Antibody Fv variants against a bacterial HicA family toxin

The site on this bacterial addiction module toxin of the HicA family posed a problem of mixed chemistry. Its helices and loops placed phenylalanine, isoleucine and proline beside arginine, glutamate and glutamine, so an antibody had to cover nonpolar surface while leaving the polar groups either paired or in water. Every structure and outcome described here came from computational prediction, and none was measured.

Target sequence: MSPRLRRLSGREVVRALGSFGFVVISIRGSHARMRRVLPEGSEQNLTIPLHRELDVGTLAAIYRQASQFVPPEQLKPIFYHR

Starting Fv: VH: QVQLQESGPGLVKPSETLSLTCTVSGFIVENHSWHWVRQAPGKGLEWLGVIYPSGTTWYNTPFTSRLTISVDTSKNQFSLKLSSVTAADTAVYYCARMYYTYLDHWGQGTLVTVSS VL: EIVLTQSPDFQSVTPKEKVTITCRASQSVNNYLHWYQQKPDQSPKLLIKHAKTLNSGIPSRFSGSGSGTDFTLTINSLEAEDAATYYCQQSYSATWTFGQGTKLEIK

Structure prediction before any mutation:
Amino acid sequence: MSPRLRRLSGREVVRALGSFGFVVISIRGSHARMRRVLPEGSEQNLTIPLHRELDVGTLAAIYRQASQFVPPEQLKPIFYHR
Amino acid sequence: QVQLQESGPGLVKPSETLSLTCTVSGFIVENHSWHWVRQAPGKGLEWLGVIYPSGTTWYNTPFTSRLTISVDTSKNQFSLKLSSVTAADTAVYYCARMYYTYLDHWGQGTLVTVSS
Amino acid sequence: EIVLTQSPDFQSVTPKEKVTITCRASQSVNNYLHWYQQKPDQSPKLLIKHAKTLNSGIPSRFSGSGSGTDFTLTINSLEAEDAATYYCQQSYSATWTFGQGTKLEIK
């Protein structure tokens, strides 16, 4: 059975990514730009829409982009129902 | 200054529910992920589970039916409940904060003994 | 479940010697492998994050290496205060695991 995406707001996603070290560095319009700096100094960036409820396509895209920086297995409990 | 402190009964009877609270200062509890780790006397560290800022939880496989982790934002605390305890659940219990993908702040630990 | 196996379980060492502790993962954890030190009757303390990066405030005699499945913690000139139990921990999986621990004693 394919896992179902949770219903998340943009702010809930921002908070969750914060526990992985991402910090909001700016907000432009309805989007938060988040950045985390790795111990060796390189920067990783994500842009998160701040809508009260993110649609399925947007959540899936965020999951896919965040998976470049955070192991997908760690993100699954946050983004998907069990 | 950052501090995590475990509290709760040090003695729990078999078959009852072990209940612990971690009081957090220096962080806003709903903005971070929080973990529980335990250590039986003379044994190694055992990861129990996590609660994420969304309120979603993830538990180590042996504990999925018995463990509940929750957050109380009004008291800036998070908690652990472990049901149906046995002597095997006797351990020092630690609360800890996740940063990035590791535990950078730990409580001092509290011993819970399960005994009749 | 990702199993972490440390070696050795126990080692008695002389001050100023080099100490090497290994951690082997049952499958790749990339660099999501961290090391903790636990002195008697104390909470664990983060030493090394992401296999190689020293945590703030940790003496430079500690170092870490490895990636994938094979990892090493090295203490280049052991001091008496390094007597402790050392744990590796992986965070690649949503279900975190620790190694069984390596206890160091000073001769």

Residues were numbered sequentially along each chain, with no antibody numbering scheme. Antibody residues are marked heavy or light, and the toxin's are marked target. Each step was made on the template, meaning the best design up to that point, and was judged against it.

Step 1. Heavy Y100V and light Y32G were made together. Heavy Y100, in CDR-H3, had shared a main-chain hydrogen bond with target S19 and rested against target F20 and R36. Light Y32, in CDR-L1, had hydrogen-bonded to the backbone of target F69 and covered target P71. The predicted effect was strongly negative, and the starting design remained the template. The variant could not be placed reliably on the toxin. Removing both rings probably cost too much contact surface, although this step could not divide the loss between them.

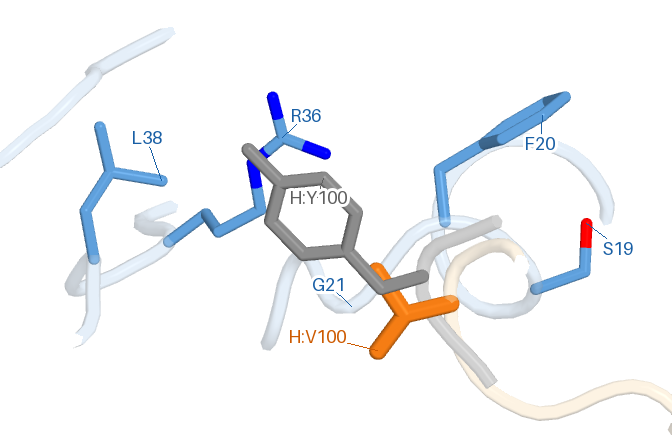
Heavy Y100V near target S19, F20 and R36, with the old side chain in gray, the new one in orange and the target's residues in blue. Each close-up shows one of several predicted models, with close polar atoms joined by dashes; the description keeps to bonds found in a majority of the models.

Step 2. Heavy S54L replaced a CDR-H2 serine that had only grazed target L8. The predicted effect was positive, and this variant became the template. The leucine lay against target E12 and A16, and the backbone of light S93 gained a hydrogen bond to target Q74. The alanine methyl and the hydrocarbon stem of the glutamate plausibly offered a nonpolar patch of helix that serine had been too short to use.

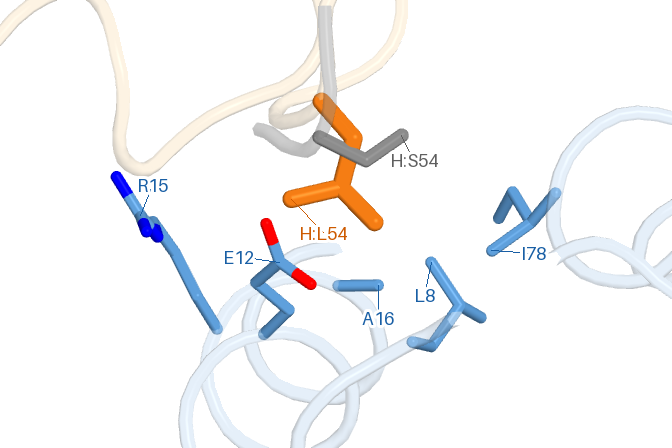
Heavy S54L with target L8, E12, R15 and A16.

Step 3. Heavy Y100N put a small amide in place of the tyrosine that had contacted target F20, G21 and R36 and bonded through its backbone to target S19. The predicted effect was neutral, so the template was kept. Asparagine preserved the backbone bond and the contact with target F20, and it hydrogen-bonded to target R36. Elsewhere, light A94 met target E73, while heavy T57 lost a backbone hydrogen bond to target R82. The new polar contact may have offset the missing ring.

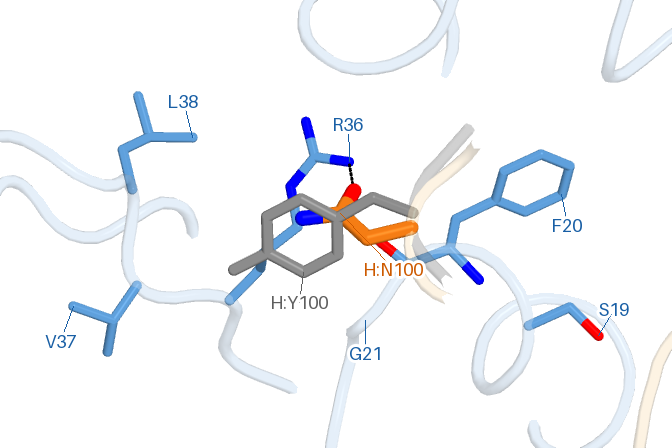
Heavy Y100N beside target S19, F20, G21 and R36.

Step 4. Heavy S33H exchanged the CDR-H1 serine that had hydrogen-bonded to target S19. This substitution had a negative predicted effect and was dropped. Histidine still bonded to target S19 and also pressed against it and target F20. However, heavy P53 and L54 came away from target A16, and heavy Y99 from target G21. The ring seemed to have made its own contacts at the expense of the surrounding loops.

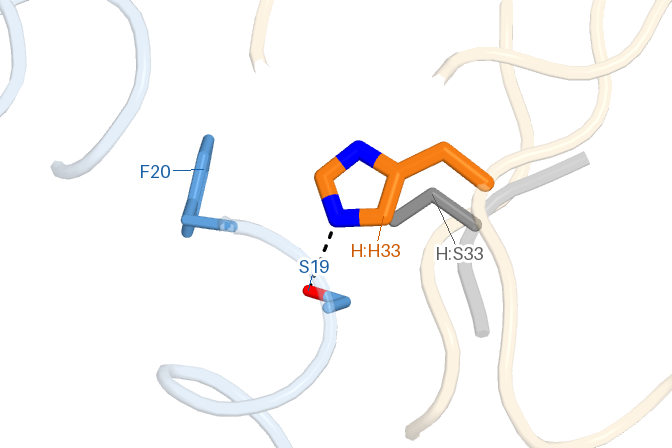
Heavy S33H facing target S19 and F20.

Step 5. Heavy N31D introduced a carboxylate in CDR-H1, where asparagine had leaned on target R15. The prediction was essentially unchanged, and the template stood. Although opposite in charge to the arginine, aspartate only brushed target R15 and S19. Heavy L54 reached target R15 and heavy Y100 reached target L38 and P39, but heavy Y100 lost its backbone bond to target S19 and heavy P53 left target A16. No salt bridge appeared, and the other shifts apparently cancelled.

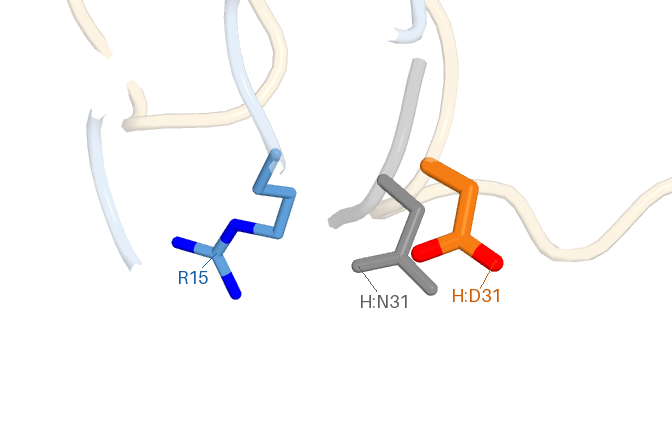
Heavy N31D next to target R15.

Step 6. Light A94E lengthened a CDR-L3 residue that had been in marginal contact with target E73, Q74 and P77. The predicted effect was negative, and alanine was retained. The new glutamate sat against target E73, so repulsion between like charges was a likely cause.

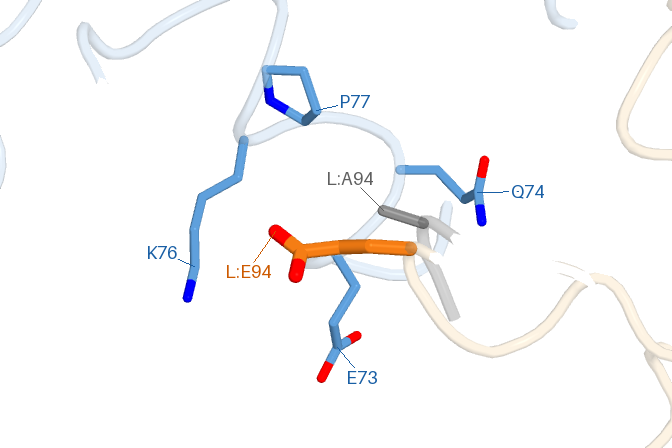
Light A94E with target E73, Q74, K76 and P77.

Step 7. Heavy P53E was combined with light Y32M. In the template, the CDR-H2 proline had rested on target R15 and A16, and the tyrosine on target P71. Together they had a negative predicted effect, and neither was carried forward. Glutamate hydrogen-bonded to target S19, methionine stayed on target P71, and light H50 met target P39. Heavy Y99 lost target G21, and light S93 lost its bond to target Q74. Giving up either the rigid proline or the aromatic ring could have been responsible.

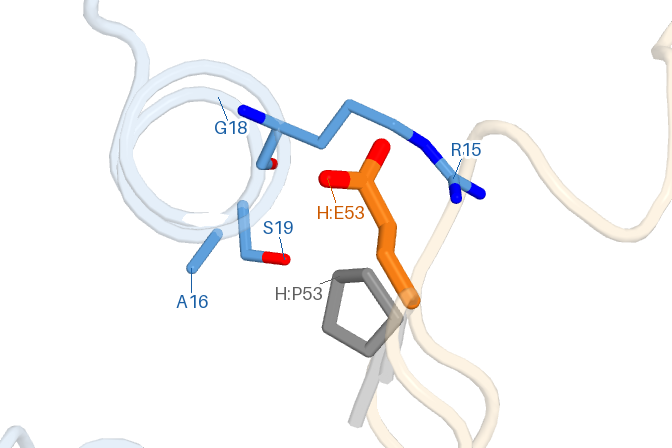
Heavy P53E alongside target R15, A16 and S19.

Step 8. Heavy S33M placed a long, flexible side chain where serine had bonded to target S19. The predicted effect came out negative, leaving the template as it was. Methionine contacted target S19 and F20 without a hydrogen bond. As with histidine, heavy P53 and L54 lost target A16, and heavy Y99 lost target G21. The same losses from such different side chains pointed to bulk as the problem.

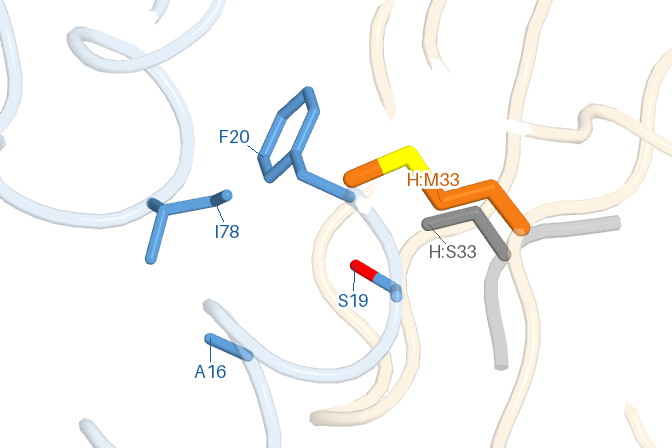
Heavy S33M among target A16, S19, F20 and I78.

Step 9. Heavy S33L traded the same serine, and its bond to target S19, for a branched hydrocarbon. Here the predicted effect was strongly negative, and serine stayed. Leucine touched target S19, and heavy Y52 gained a bond to the backbone of target Q74. Against that, heavy L54 lost target A16, heavy Y99 lost target G21, and heavy Y100 lost its main-chain bond to target S19. Leucine was probably less able than methionine to bend aside in a tight space.

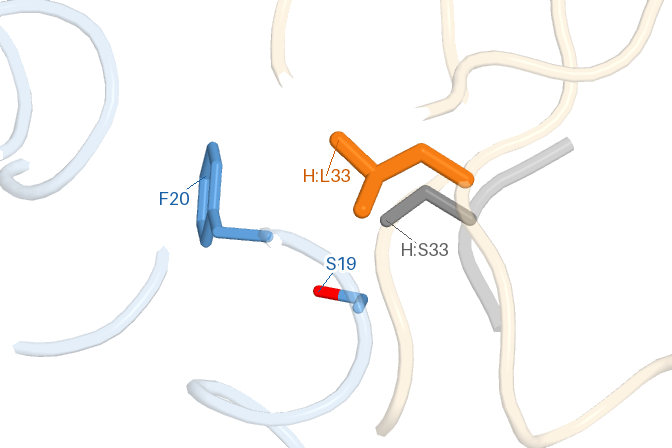
Heavy S33L near target S19 and F20.

Step 10. Heavy Y52L substituted the CDR-H2 tyrosine that had lain across target P77 and I78. A large negative effect was predicted, and the variant was set aside. No dependable bound arrangement emerged, so its contacts could not be read. A shorter, branched side chain may have been unable to span this stretch of helix.

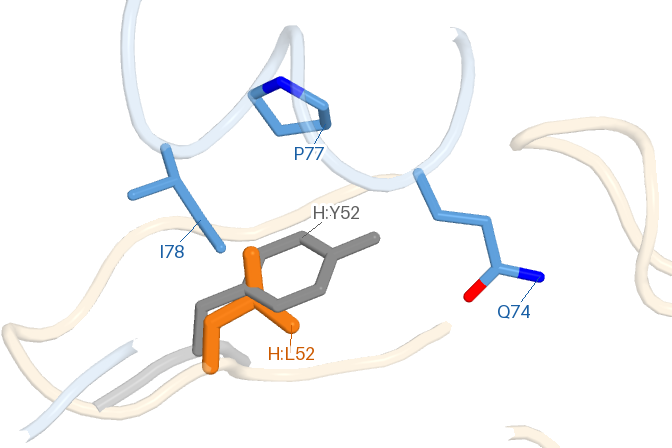
Heavy Y52L with target Q74, P77 and I78.

Step 11. Light W96L reduced the size of a CDR-L3 residue that had just skimmed target Q74. The predicted effect was strongly positive, and the substitution joined heavy S54L in the template. Leucine also only skimmed target Q74, while heavy P53 lost target A16 and heavy M98 lost target F20. These contacts did not explain the gain. One possibility was that tryptophan had crowded the junction of the heavy and light chains.

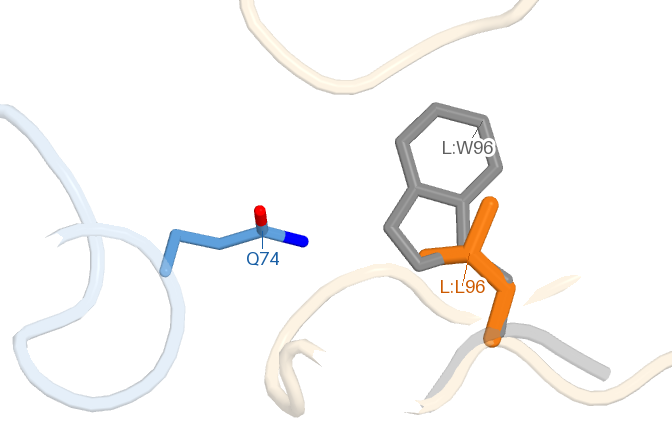
Light W96L beside target Q74.

Step 12. Heavy Y100V was made alone. In this template the tyrosine had lain against target R36 and hydrogen-bonded to it, as well as to the backbones of target S19 and F69. The predicted effect was neutral, and tyrosine was kept. Valine made only faint contact with target S19, F20, G21 and R36, while light K49 reached target P39. This tolerance suggested that light Y32G, alone or in combination, had driven the loss in step 1, although the newer template might simply have been more forgiving.

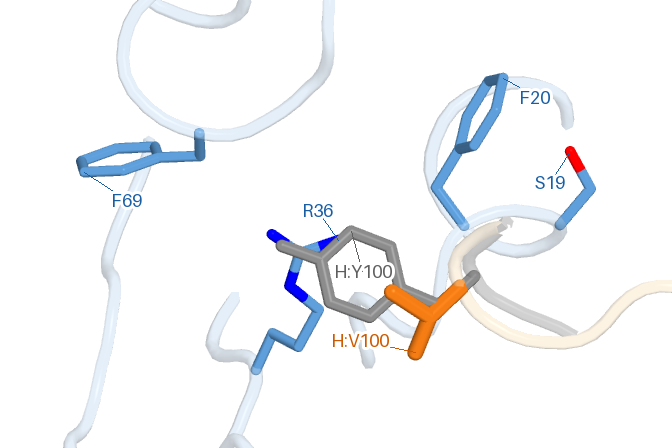
Heavy Y100V with target S19, F20, R36 and F69.

Step 13. Heavy Y52M replaced the ring over target P77 and I78 with an unbranched thioether. Little change was predicted, and the template was unaltered. Methionine kept both contacts, while heavy P53 gained target R15 and heavy T56 gained target P77. Its reach and flexibility may have supplied what leucine lacked, though the two were tried on different templates.

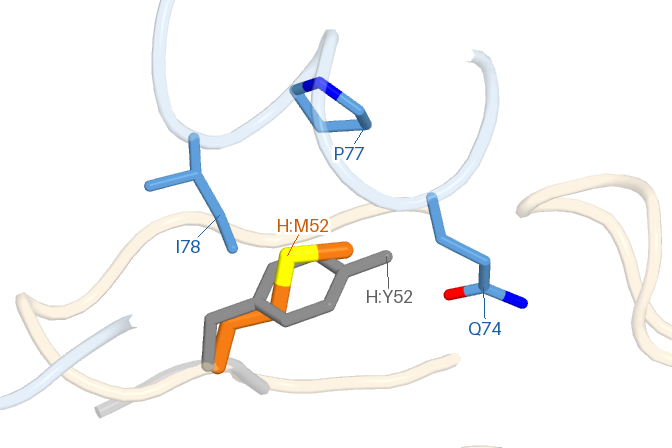
Heavy Y52M near target Q74, P77 and I78.

Step 14. Heavy Y100F removed the hydroxyl from the tyrosine that had bonded to target R36 and to the backbones of target S19 and F69. The predicted effect was again neutral, and the substitution was not adopted. Phenylalanine lay against target R36 and L38 with none of those bonds, and light Y92 picked up target P71. As with valine, the hydrogen bonds at this position appeared dispensable.

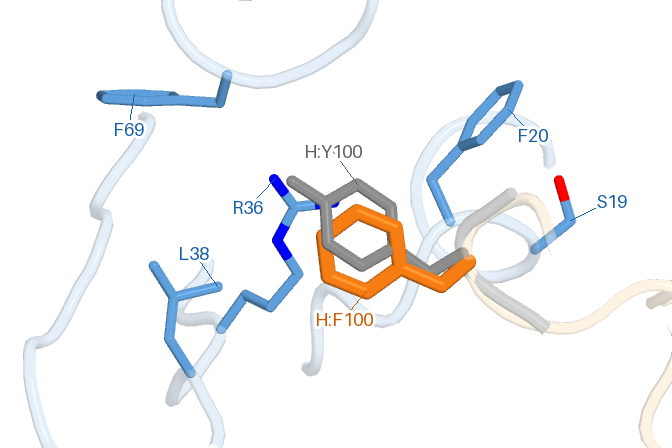
Heavy Y100F among target S19, F20, R36, L38 and F69.

Step 15. Heavy T56S was paired with light L96M. The CDR-H2 threonine had scarcely reached target R6 and P77, and the leucine had grazed target Q74. The predicted effect was positive, and both entered the template. Serine hydrogen-bonded to target R6 and to the backbone of target P77, also settling against that proline, while methionine remained at the fringe of target Q74. Heavy Y52 bonded to target Q74, the backbone of heavy L54 bonded to target R6, and heavy P53 regained target A16, though light A94 lost target P77. Removing the threonine methyl may have let CDR-H2 sit closer, but neither substitution was tested alone.

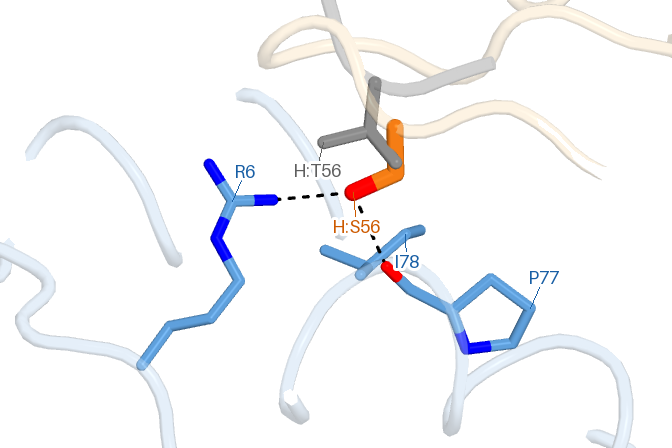
Heavy T56S with target R6, P77 and I78.

The best design overall was that of step 15, which differed from the start by heavy S54L, heavy T56S and light W96M. Their combined predicted effect was strongly positive, and the interface was modelled with confidence.

Final Fv: VH: QVQLQESGPGLVKPSETLSLTCTVSGFIVENHSWHWVRQAPGKGLEWLGVIYPLGSTWYNTPFTSRLTISVDTSKNQFSLKLSSVTAADTAVYYCARMYYTYLDHWGQGTLVTVSS VL: EIVLTQSPDFQSVTPKEKVTITCRASQSVNNYLHWYQQKPDQSPKLLIKHAKTLNSGIPSRFSGSGSGTDFTLTINSLEAEDAATYYCQQSYSATMTFGQGTKLEIK

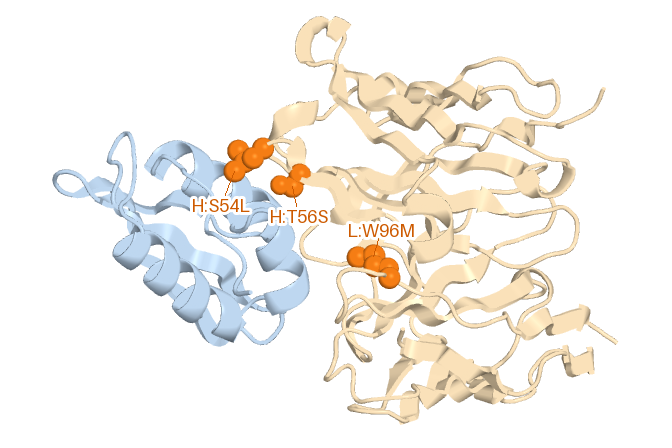
The whole final complex, with the target in pale blue, the antibody in pale orange and the side chains that differ from the start as orange spheres.

The predictions favored a binder whose CDR-H2 matched the mixed chemistry of the site. That meant tyrosine or methionine at heavy 52 across target P77 and I78, leucine at heavy 54 on target E12 and A16, and, as part of a paired change, serine at heavy 56 near target R6. In the light chain they favored leucine or methionine over tryptophan at 96. The best design also kept light Y32 on target F69 and P71, with the CDR-L3 backbone bonded to target Q74. Heavy 33 did best as a small serine beside target S19, whereas heavy 100, despite its extensive contacts, accepted asparagine, valine or phenylalanine. The predictions argued against bulk at heavy 33, leucine at heavy 52, an acid at light 94 beside target E73, and replacing light Y32 together with heavy P53 or Y100.